Client: The site on this target, an SRPBCC domain-containing protein from Aquimarina, is chemically mixed. Oily phenylalanine and methionine side chains sit among tyrosines, acids, a lysine and histidines, so a binder has to cover grease without stranding charge. Here are the two chains.
Target: MDHSLKSERILTLRIDAKDLWKVLTESTYTKQYMFNCAVTSNWEAGDTIVWEGTYEGYEAFQKGKVIEIIPYEKIKYSTFDPNFGLEDIPKNYIHVSYLISSENDKTILKIINETFDGNYDRLHHINQGWEMVSDKIKKVVETL
Starting binder: SKLETAEKILELAEEKYEEMENPKQKKRFEKSIKQLKELIEKLKESGDENDEEILRVIEAMLFFFNLPPEVFDLYKKFKEEIQ

A model of the two together, with the target as the first chain:
Amino acid sequence: MDHSLKSERILTLRIDAKDLWKVLTESTYTKQYMFNCAVTSNWEAGDTIVWEGTYEGYEAFQKGKVIEIIPYEKIKYSTFDPNFGLEDIPKNYIHVSYLISSENDKTILKIINETFDGNYDRLHHINQGWEMVSDKIKKVVETL
Amino acid sequence: SKLETAEKILELAEEKYEEMENPKQKKRFEKSIKQLKELIEKLKESGDENDEEILRVIEAMLFFFNLPPEVFDLYKKFKEEIQ
């Protein structure tokens, strides 16, 4: 039974999965595509994950937990922005999944965003943000 | 024109500002409106010097605030116009 709204993006990247993993998990790369946010986590299931930085004068902060991690294959984490104006309760968290697979000589990155509040406008806003993030991920990969 | 596109984005952003009820969010958003206004004035005077900074301010507005869908379309248009 699926209680969520989802949006999905698929990127085809000329990068191996090991280097893509670094792009997804290391702050030197996350700052380049996630609006100057560094990521802090031990990257184990159940551990906290925090995104924070300052972009164009805006202080960004999101917190959550690593839900599932399979090295070079999958990361799933929750995230919540306490400054967005929503209560800090489970249904207001976003789940983000990165799924990594191979296709010939390229790596496929599937990015899934899930929301649990039934709000289509909120998911649309999140999806627009991830369009910008995805374009920046492509640029980071192209410059490696 | 990139100037016309940026001016329309500012107009829509100002409309959103007037609708905002959360004082902290409203104060944060006012900062971006002020930045964009200043950059648009520079654009009128000097052309291309600030294109990337304008783009970054618009991206910040879209990422940190829930703007009308038309603003995202205008953002993509502006991005194309400055290339």

Consultant: Everything we discuss, poses and shifts in binding alike, is computed, not measured; whether any of these designs really binds is unknown. The starting binder is a helical minibinder, and it serves as the first parent. Its helix 3 runs through the middle of the interface, with helices 2 and 4 and a loop contributing around it.

Client: Start on helix 3. What does E59R do?

Consultant: In the parent, Glu59 packs on the target's Phe35 and Met132 and forms a salt bridge with its Lys136. With arginine there, predicted affinity decreases sharply, so the parent stays. Arg59 still packs on Met132 but now brings positive charge close to Lys136, and that repulsion probably hurts. Nearby, the binder's Phe63 loses Gly129 and Met132, and Lys76 loses its salt bridge with Glu131.

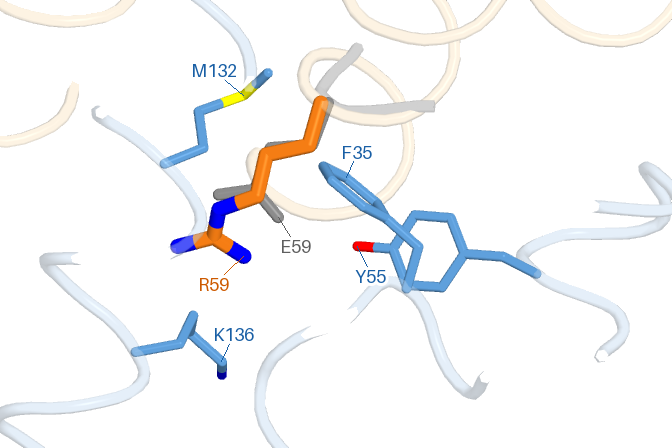
Binder substitution E59R, with the old side chain in gray, the new one in orange and the target's Phe35, Tyr55, Met132 and Lys136 in blue. Here and below, any dashes link polar atoms that lie close in one sampled model; the text follows the consensus of the predictions, so the two can differ.

Client: The next candidate makes position 59 oily instead: E59F, with P69N and F72Q on helix 4.

Consultant: Besides Glu59's contacts, the parent has Pro69 just grazing the target's Gln128, and Phe72 packed on Gln128, Glu131 and Met132. This candidate also shows a large predicted decrease in affinity and is dropped. Phe59 keeps Phe35 and Met132 but cannot pair with Lys136. Asn69 packs on Asp121, while Gln72 makes only slight contact with His125 and Gln128. The whole pose shifts, so the blame can't be divided among the three; losing both a charge and an aromatic ring is a likely part of it.

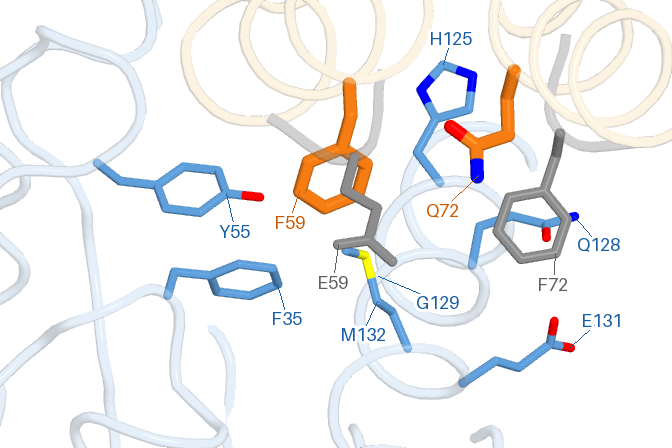
E59F and F72Q on the binder, near the target's Phe35, Gln128, Glu131 and Met132.

Client: Now two basic residues: R56K on helix 3 and K76M on helix 4.

Consultant: Arg56 packs on the target's Tyr55 and Glu56 and has a salt bridge with Glu56; Lys76 has one with Glu131. Predicted affinity decreases, less drastically than before, and the parent is kept. Lys56 packs only on Glu56, Met76 finds no steady partner, and Phe72 loses Met132. Methionine carries no charge to offer Glu131, which may explain part of the drop.

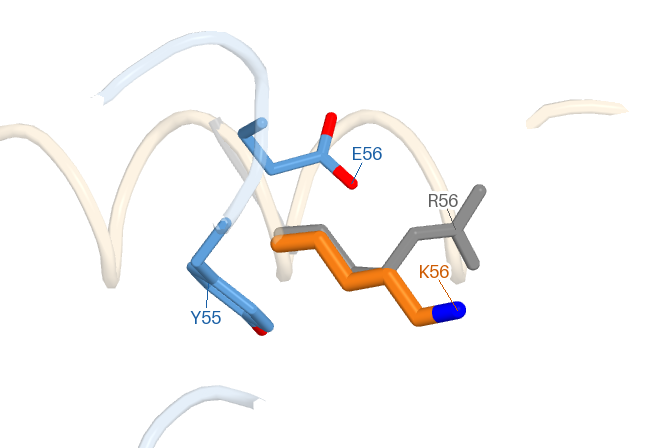
R56K on the binder, beside the target's Tyr55 and Glu56.

Client: Consider R28E and F29Y on helix 2, together with F72I on helix 4.

Consultant: Arg28 hydrogen-bonds to the target's Tyr58 through its own backbone, Phe29 only brushes Tyr58, and Phe72 packs as described. The prediction is a steep decrease in affinity, and nothing is carried forward. Glu28 packs on Tyr58, Tyr29 holds no steady contact, and Ile72 keeps Gln128 but not Glu131 or Met132. The binder's Lys24 gains Asn83, yet Ser32 loses packing and a hydrogen bond at Tyr58. Isoleucine's smaller, non-aromatic side chain may cover less here, though the three changes can't be separated.

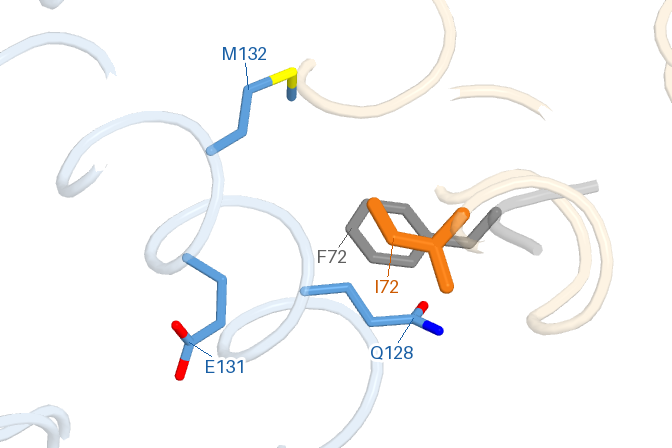
F72I on the binder, facing the target's Gln128, Glu131 and Met132.

Client: What about a single hydroxyl, F64Y on helix 3?

Consultant: Phe64 packs on the target's Tyr55, Tyr58 and Ala60. Predicted affinity stays about level, so the parent is retained. Tyr64 still packs on Tyr58 and Ala60 but not Tyr55. Elsewhere, Arg28's backbone bond to Tyr58 and Ala60's packing on the target's Glu56 disappear. The aromatic ring survives the change, which probably explains the small effect.

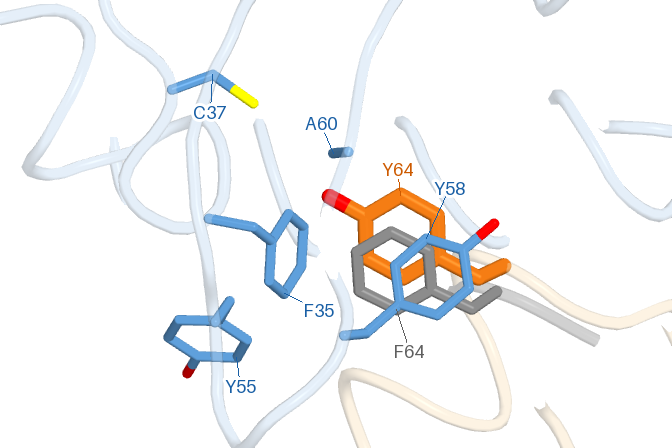
F64Y on the binder, near the target's Tyr55, Tyr58 and Ala60.

Client: Then a polar set: E59K on helix 3, with F72N and Y75H on helix 4.

Consultant: Glu59 and Phe72 have the roles already given, and Tyr75 packs on the target's Met132. Here predicted affinity decreases greatly, and the parent remains. Lys59 scarcely meets Met132, Asn72 gains a hydrogen bond to His125, and His75 has no steady contact. The pose moves, with Arg28 now bonding to the backbones of the target's Glu59 and Asn83. The new polar bonds seem not to repay the lost oily contact and the lost acid, though no single change can be blamed.

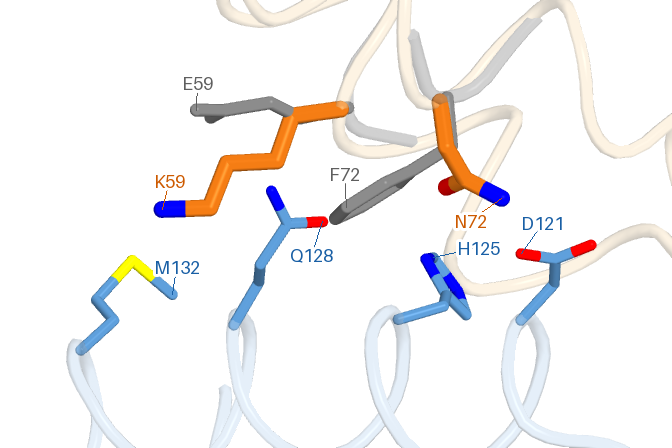
E59K and F72N, with the old binder laid onto the new pose, near the target's His125, Gln128 and Met132.

Client: And F29E alone, on helix 2?

Consultant: Phe29 only brushes the target's Tyr58. The substitution leaves predicted affinity essentially unchanged, so it isn't adopted. Glu29 both packs on and hydrogen-bonds to Tyr58, and Gln35 gains a bond to the target's Glu56. Against that, Arg28's backbone bond and Phe65's packing, both at Tyr58, are lost, and the binder's Glu53 comes near the like-charged Glu56. Gains and losses plausibly cancel.

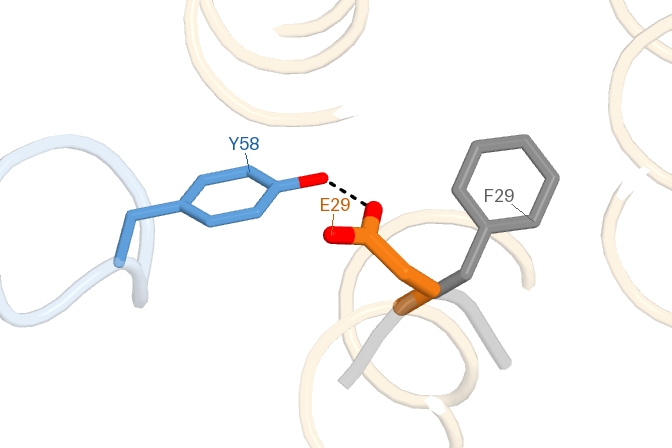
F29E on the binder, beside the target's Tyr58.

Client: Back to helix 3, with A60V by itself.

Consultant: Ala60 packs on the target's Tyr55, Glu56 and Tyr58. Predicted affinity increases, and Val60 joins the parent. It packs on the two tyrosines but no longer on Glu56. Lys24 gains a hydrogen bond to Asn83, Arg28 packs on Asn83, and Gln35 bonds to Glu56's backbone, while Arg28 and Ser32 give up contacts with Tyr58. Valine's larger oily side chain probably suits the tyrosines better than alanine's.

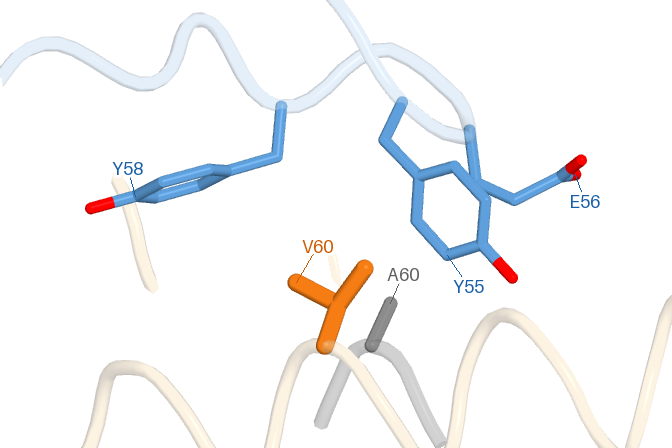
A60V on the binder, against the target's Tyr55, Glu56 and Tyr58.

Client: With Val60 in place, try F63M and F64Y together.

Consultant: In this parent, Phe63 packs on the target's Phe35, Gly129, Met132 and Val133, and Phe64 on Phe35, Tyr58 and Ala60. The pair brings a predicted increase in affinity, and both substitutions are kept. Met63 holds all its partners except Val133, Tyr64 keeps Tyr58 and Ala60, and Glu59 regains packing on Phe35. Lys24 loses its bond to Asn83. The contacts don't clearly explain the gain. F64Y alone had little effect in the earlier parent, but F63M was never tested alone.

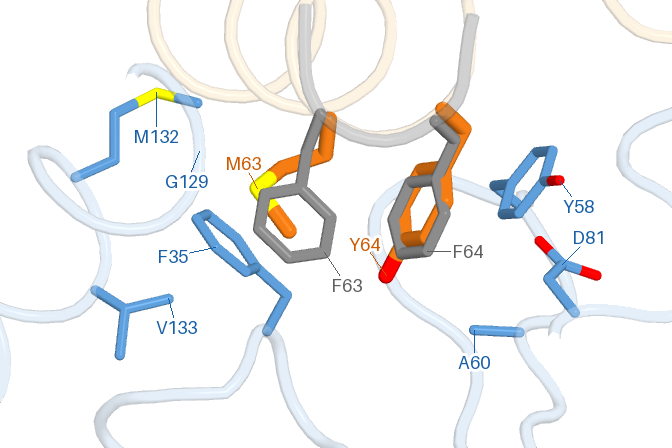
F63M and F64Y on the binder, near the target's Phe35, Tyr58, Gly129 and Met132.

Client: Next, three oily replacements: E59V, P69L and Y75L.

Consultant: Glu59 now also hydrogen-bonds to the target's Tyr55, in addition to its packing and salt bridge. Pro69 lightly touches His124 and Gln128, and Tyr75 packs on Met132. Affinity is predicted to decrease heavily, so the parent stands. Val59 keeps Phe35 and Met132 but neither polar link. Leu69 packs on His124 and His125, while Leu75 has no steady contact. Added grease apparently doesn't replace the acid's charge, though the other two changes may contribute.

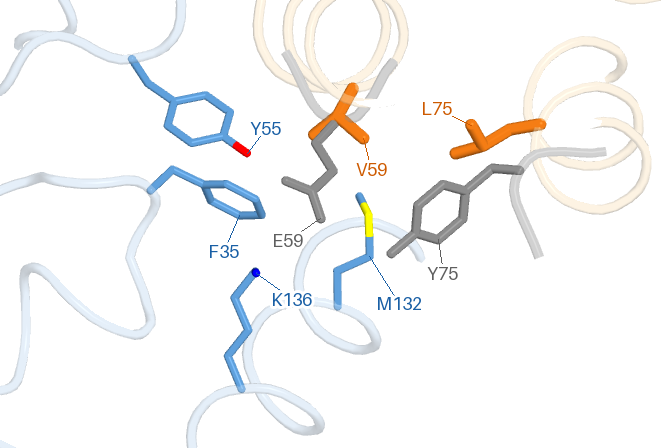
E59V and Y75L on the binder, near the target's Phe35, Tyr55, Met132 and Lys136.

Client: A candidate that leaves Glu59 alone: L62F and Y64F on helix 3, with Y75L on helix 4.

Consultant: Leu62 and Tyr75 both pack on the target's Met132, and Tyr64 on Tyr58 and Ala60. There is no real change in predicted affinity, and the parent is kept. Phe62 adds packing on His125 and Gln128 and a backbone hydrogen bond to His125. Phe64 adds Phe35, and Leu75 holds Met132. However, Lys31 loses its bond to Gly57's backbone, and Lys79 its salt bridge with Asp135. New oily contact may be offset by lost polar ones.

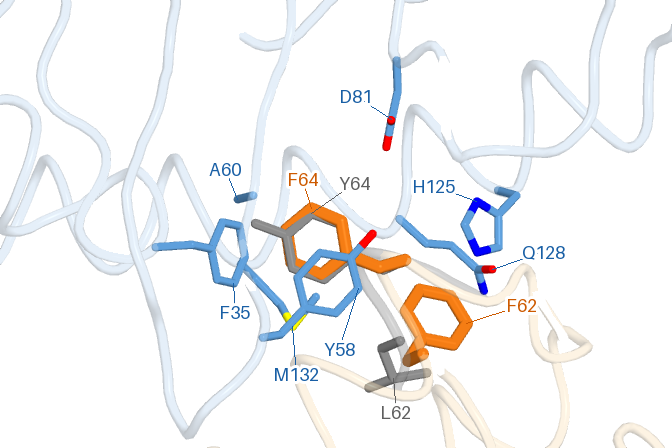
L62F and Y64F on the binder, near the target's Phe35, Tyr58, His125 and Met132.

Client: What of E53Q and E59P on helix 3, plus F72Y on helix 4?

Consultant: Glu53 sits near the target's Glu56, acid against acid; Glu59 and Phe72 keep their usual roles. Predicted affinity decreases strongly, and all three are discarded. Gln53 does hydrogen-bond to Glu56, and Tyr72 keeps Phe72's packing while adding a bond to Glu131. Pro59 packs on Phe35 and Met132 but has lost the salt bridge and the bond to Tyr55. Proline also tends to disrupt helices, so E59P is the likeliest culprit, though it isn't isolated.

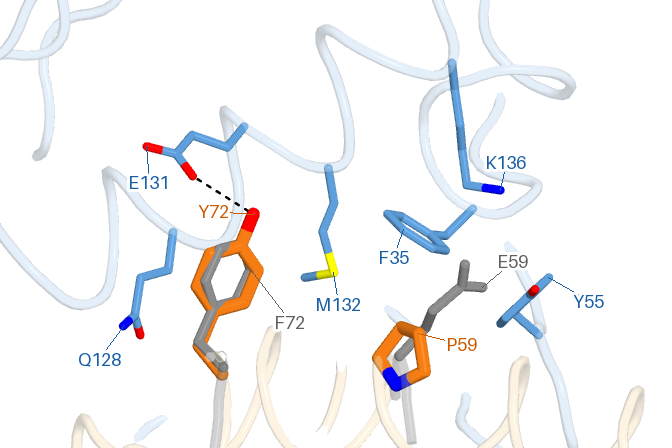
E59P and F72Y on the binder, near the target's Phe35, Glu131, Met132 and Lys136.

Client: Then E59L, with F65Y in the loop after helix 3.

Consultant: Phe65 packs on the target's Tyr58, and Glu59 is as before. A severe decrease in predicted affinity follows, leaving the parent in place. The model doesn't settle on a reliable way for this candidate to sit, so there are no new contacts to interpret. Losing the acid opposite Lys136 is a plausible factor, but F65Y changed too.

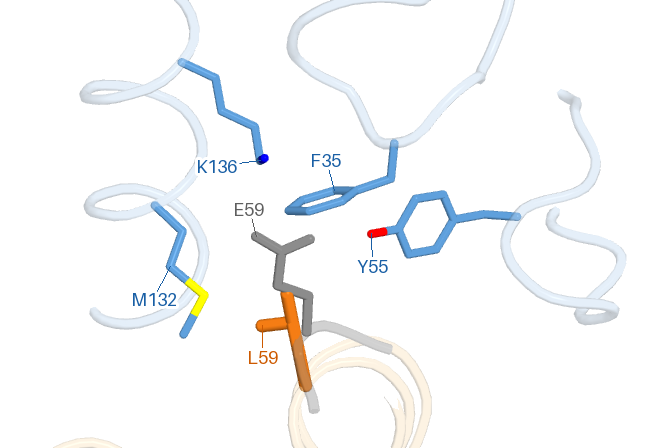
E59L on the binder, near the target's Phe35, Tyr55, Met132 and Lys136.

Client: Move to the loop and the start of helix 4: N66E, L67M and P69D.

Consultant: These positions do little in the parent. Asn66 grazes the target's Phe84 and His125, Leu67 has no steady contact, and Pro69 lightly touches His124 and Gln128. Predicted affinity increases, and all three enter the parent. Glu66 packs on Phe84 and His125, despite lying near the like-charged Asp121. Met67 makes a backbone hydrogen bond to His125, and Asp69 bonds to His124 and Gln128. Acidic side chains probably suit this histidine-bearing edge, but the three gains can't be apportioned.

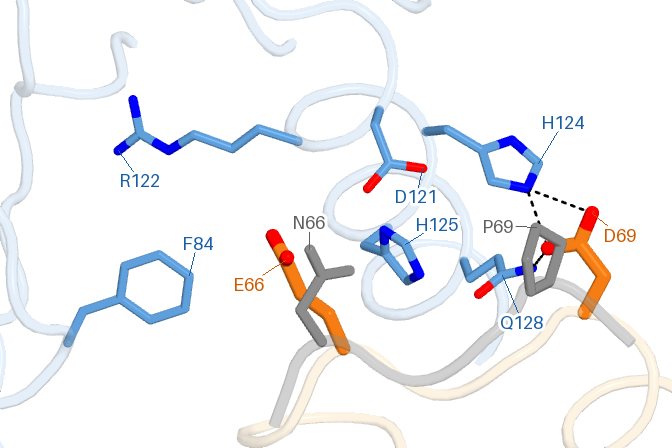
N66E and P69D on the binder, near the target's Phe84, Asp121, His124, His125 and Gln128.

Client: From that parent, Y64L and M67Y.

Consultant: Tyr64 packs on the target's Tyr58 and Ala60, and Met67 has its backbone bond to His125. The result is a marked decrease in predicted affinity, so neither is adopted. Leu64 keeps only Tyr58. Tyr67 packs on His125 and bonds to Gln128, but Met63 loses Gly129 and Met132, and Phe65 loses Tyr58. Losing the ring at 64 may matter, though M67Y clouds the reading.

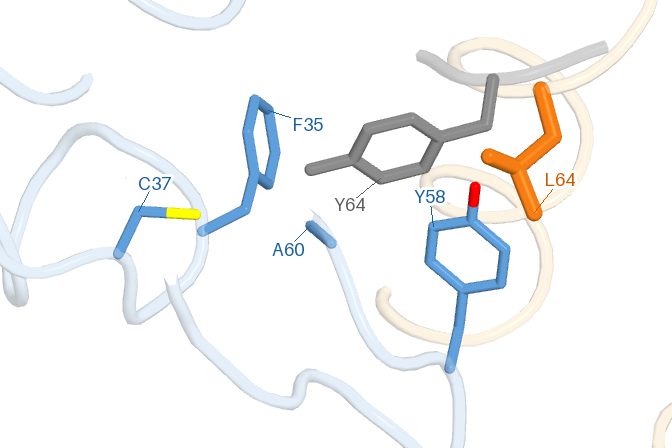
Y64L on the binder, near the target's Phe35, Tyr58 and Ala60.

Client: And K31Y on helix 2, with R56A and L62F on helix 3?

Consultant: Lys31 hydrogen-bonds to the backbone of the target's Gly57, Arg56 packs on Tyr55 and Glu56 with a salt bridge to the latter, and Leu62 packs on Met132. Predicted affinity decreases clearly, and the parent is unchanged. Tyr31 packs on Gly57, Ala56 still packs on both neighbors, and Phe62 holds Met132. Missing are the salt bridges of Arg56 and, elsewhere, Lys76. Lost charge pairing is a reasonable explanation, shared among three changes.

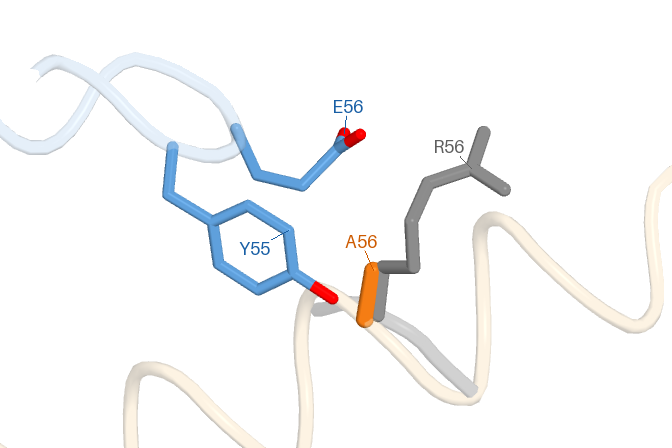
R56A on the binder, beside the target's Tyr55 and Glu56.

Client: Two glutamines on helix 2: Q25V and Q35N.

Consultant: Gln25 bonds to the backbone of the target's Phe84, and Gln35 to that of Glu56. Predicted affinity holds roughly steady, and the parent stays. Val25 only skims Asn83, Phe84 and Gly85, whereas Asn35 preserves its bond, as its similar amide would allow. Lys76's salt bridge is lost, yet Met63 gains a backbone bond to His125. The contacts don't show why the balance comes out even.

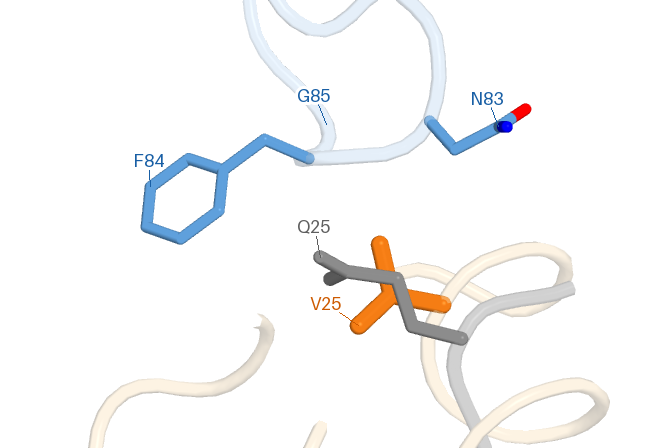
Q25V on the binder, near the target's Asn83, Phe84 and Gly85.

Client: Finally, R28K on helix 2 with E53S on helix 3.

Consultant: Arg28 hydrogen-bonds to the target's Tyr58 and packs on it and Asn83; Glu53 lies near Glu56. Predicted affinity barely moves, so neither is adopted. Lys28 packs on Asn83 and Phe84 instead, and Ser53 bonds to Glu56, removing the acid-acid approach. Lys79, though, loses Asp135, and Met63 loses Met132. Such trade-offs may explain the flat result.

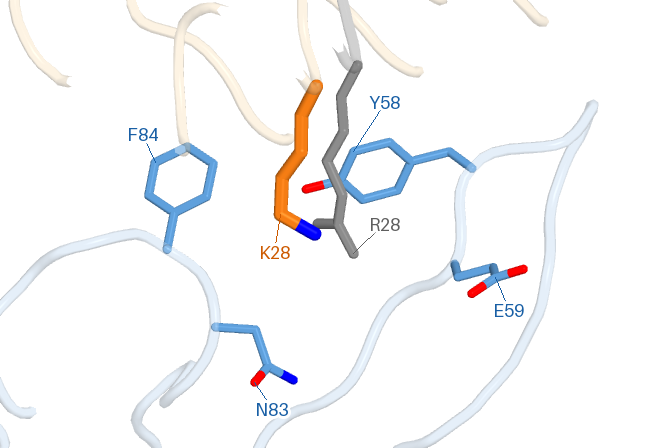
R28K on the binder, near the target's Tyr58, Asn83 and Phe84.

Client: Which design ends up best?

Consultant: The last parent, carrying A60V, F63M, F64Y, N66E, L67M and P69D. Its predicted affinity is far higher than the starting design's, and its modelled interface is confident.
Final binder: SKLETAEKILELAEEKYEEMENPKQKKRFEKSIKQLKELIEKLKESGDENDEEILRVIEVMLMYFEMPDEVFDLYKKFKEEIQ

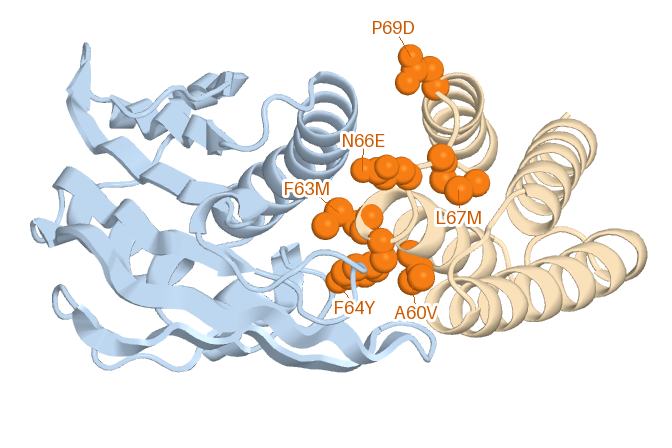
The whole final complex, with the target in pale blue, the binder in pale orange and the side chains that differ from the start as orange spheres.

Client: So what does this target want from a binder?

Consultant: The predictions favor an acid at binder position 59, able to pack on Phe35 and Met132 while pairing with Lys136. Every replacement tried there, whether basic, oily or proline, came with a sharp predicted decrease, though only E59R was tested alone. Position 60 favors valine over alanine against Tyr55 and Tyr58, the one gain that a single substitution isolates.

Around them, position 64 appears to want an aromatic ring: phenylalanine and tyrosine both serve, while leucine fared badly alongside M67Y. Position 63 accepts methionine, and 62 an oily side chain facing Met132. Phenylalanine is the safest choice at 72, since every candidate changing it did poorly, always with other changes present. Arginine at 56 and lysine at 76 look worth keeping for Glu56 and Glu131, again on combined evidence. Near His124 and His125, glutamate at 66 and aspartate at 69 are favored as part of a set with Met67.

Helix 2 appears more forgiving: F29E alone, and the pairs containing Q25V or R28K, changed little. Above all, avoid positive charge facing Lys136, and don't expect extra grease to make up for a lost salt bridge.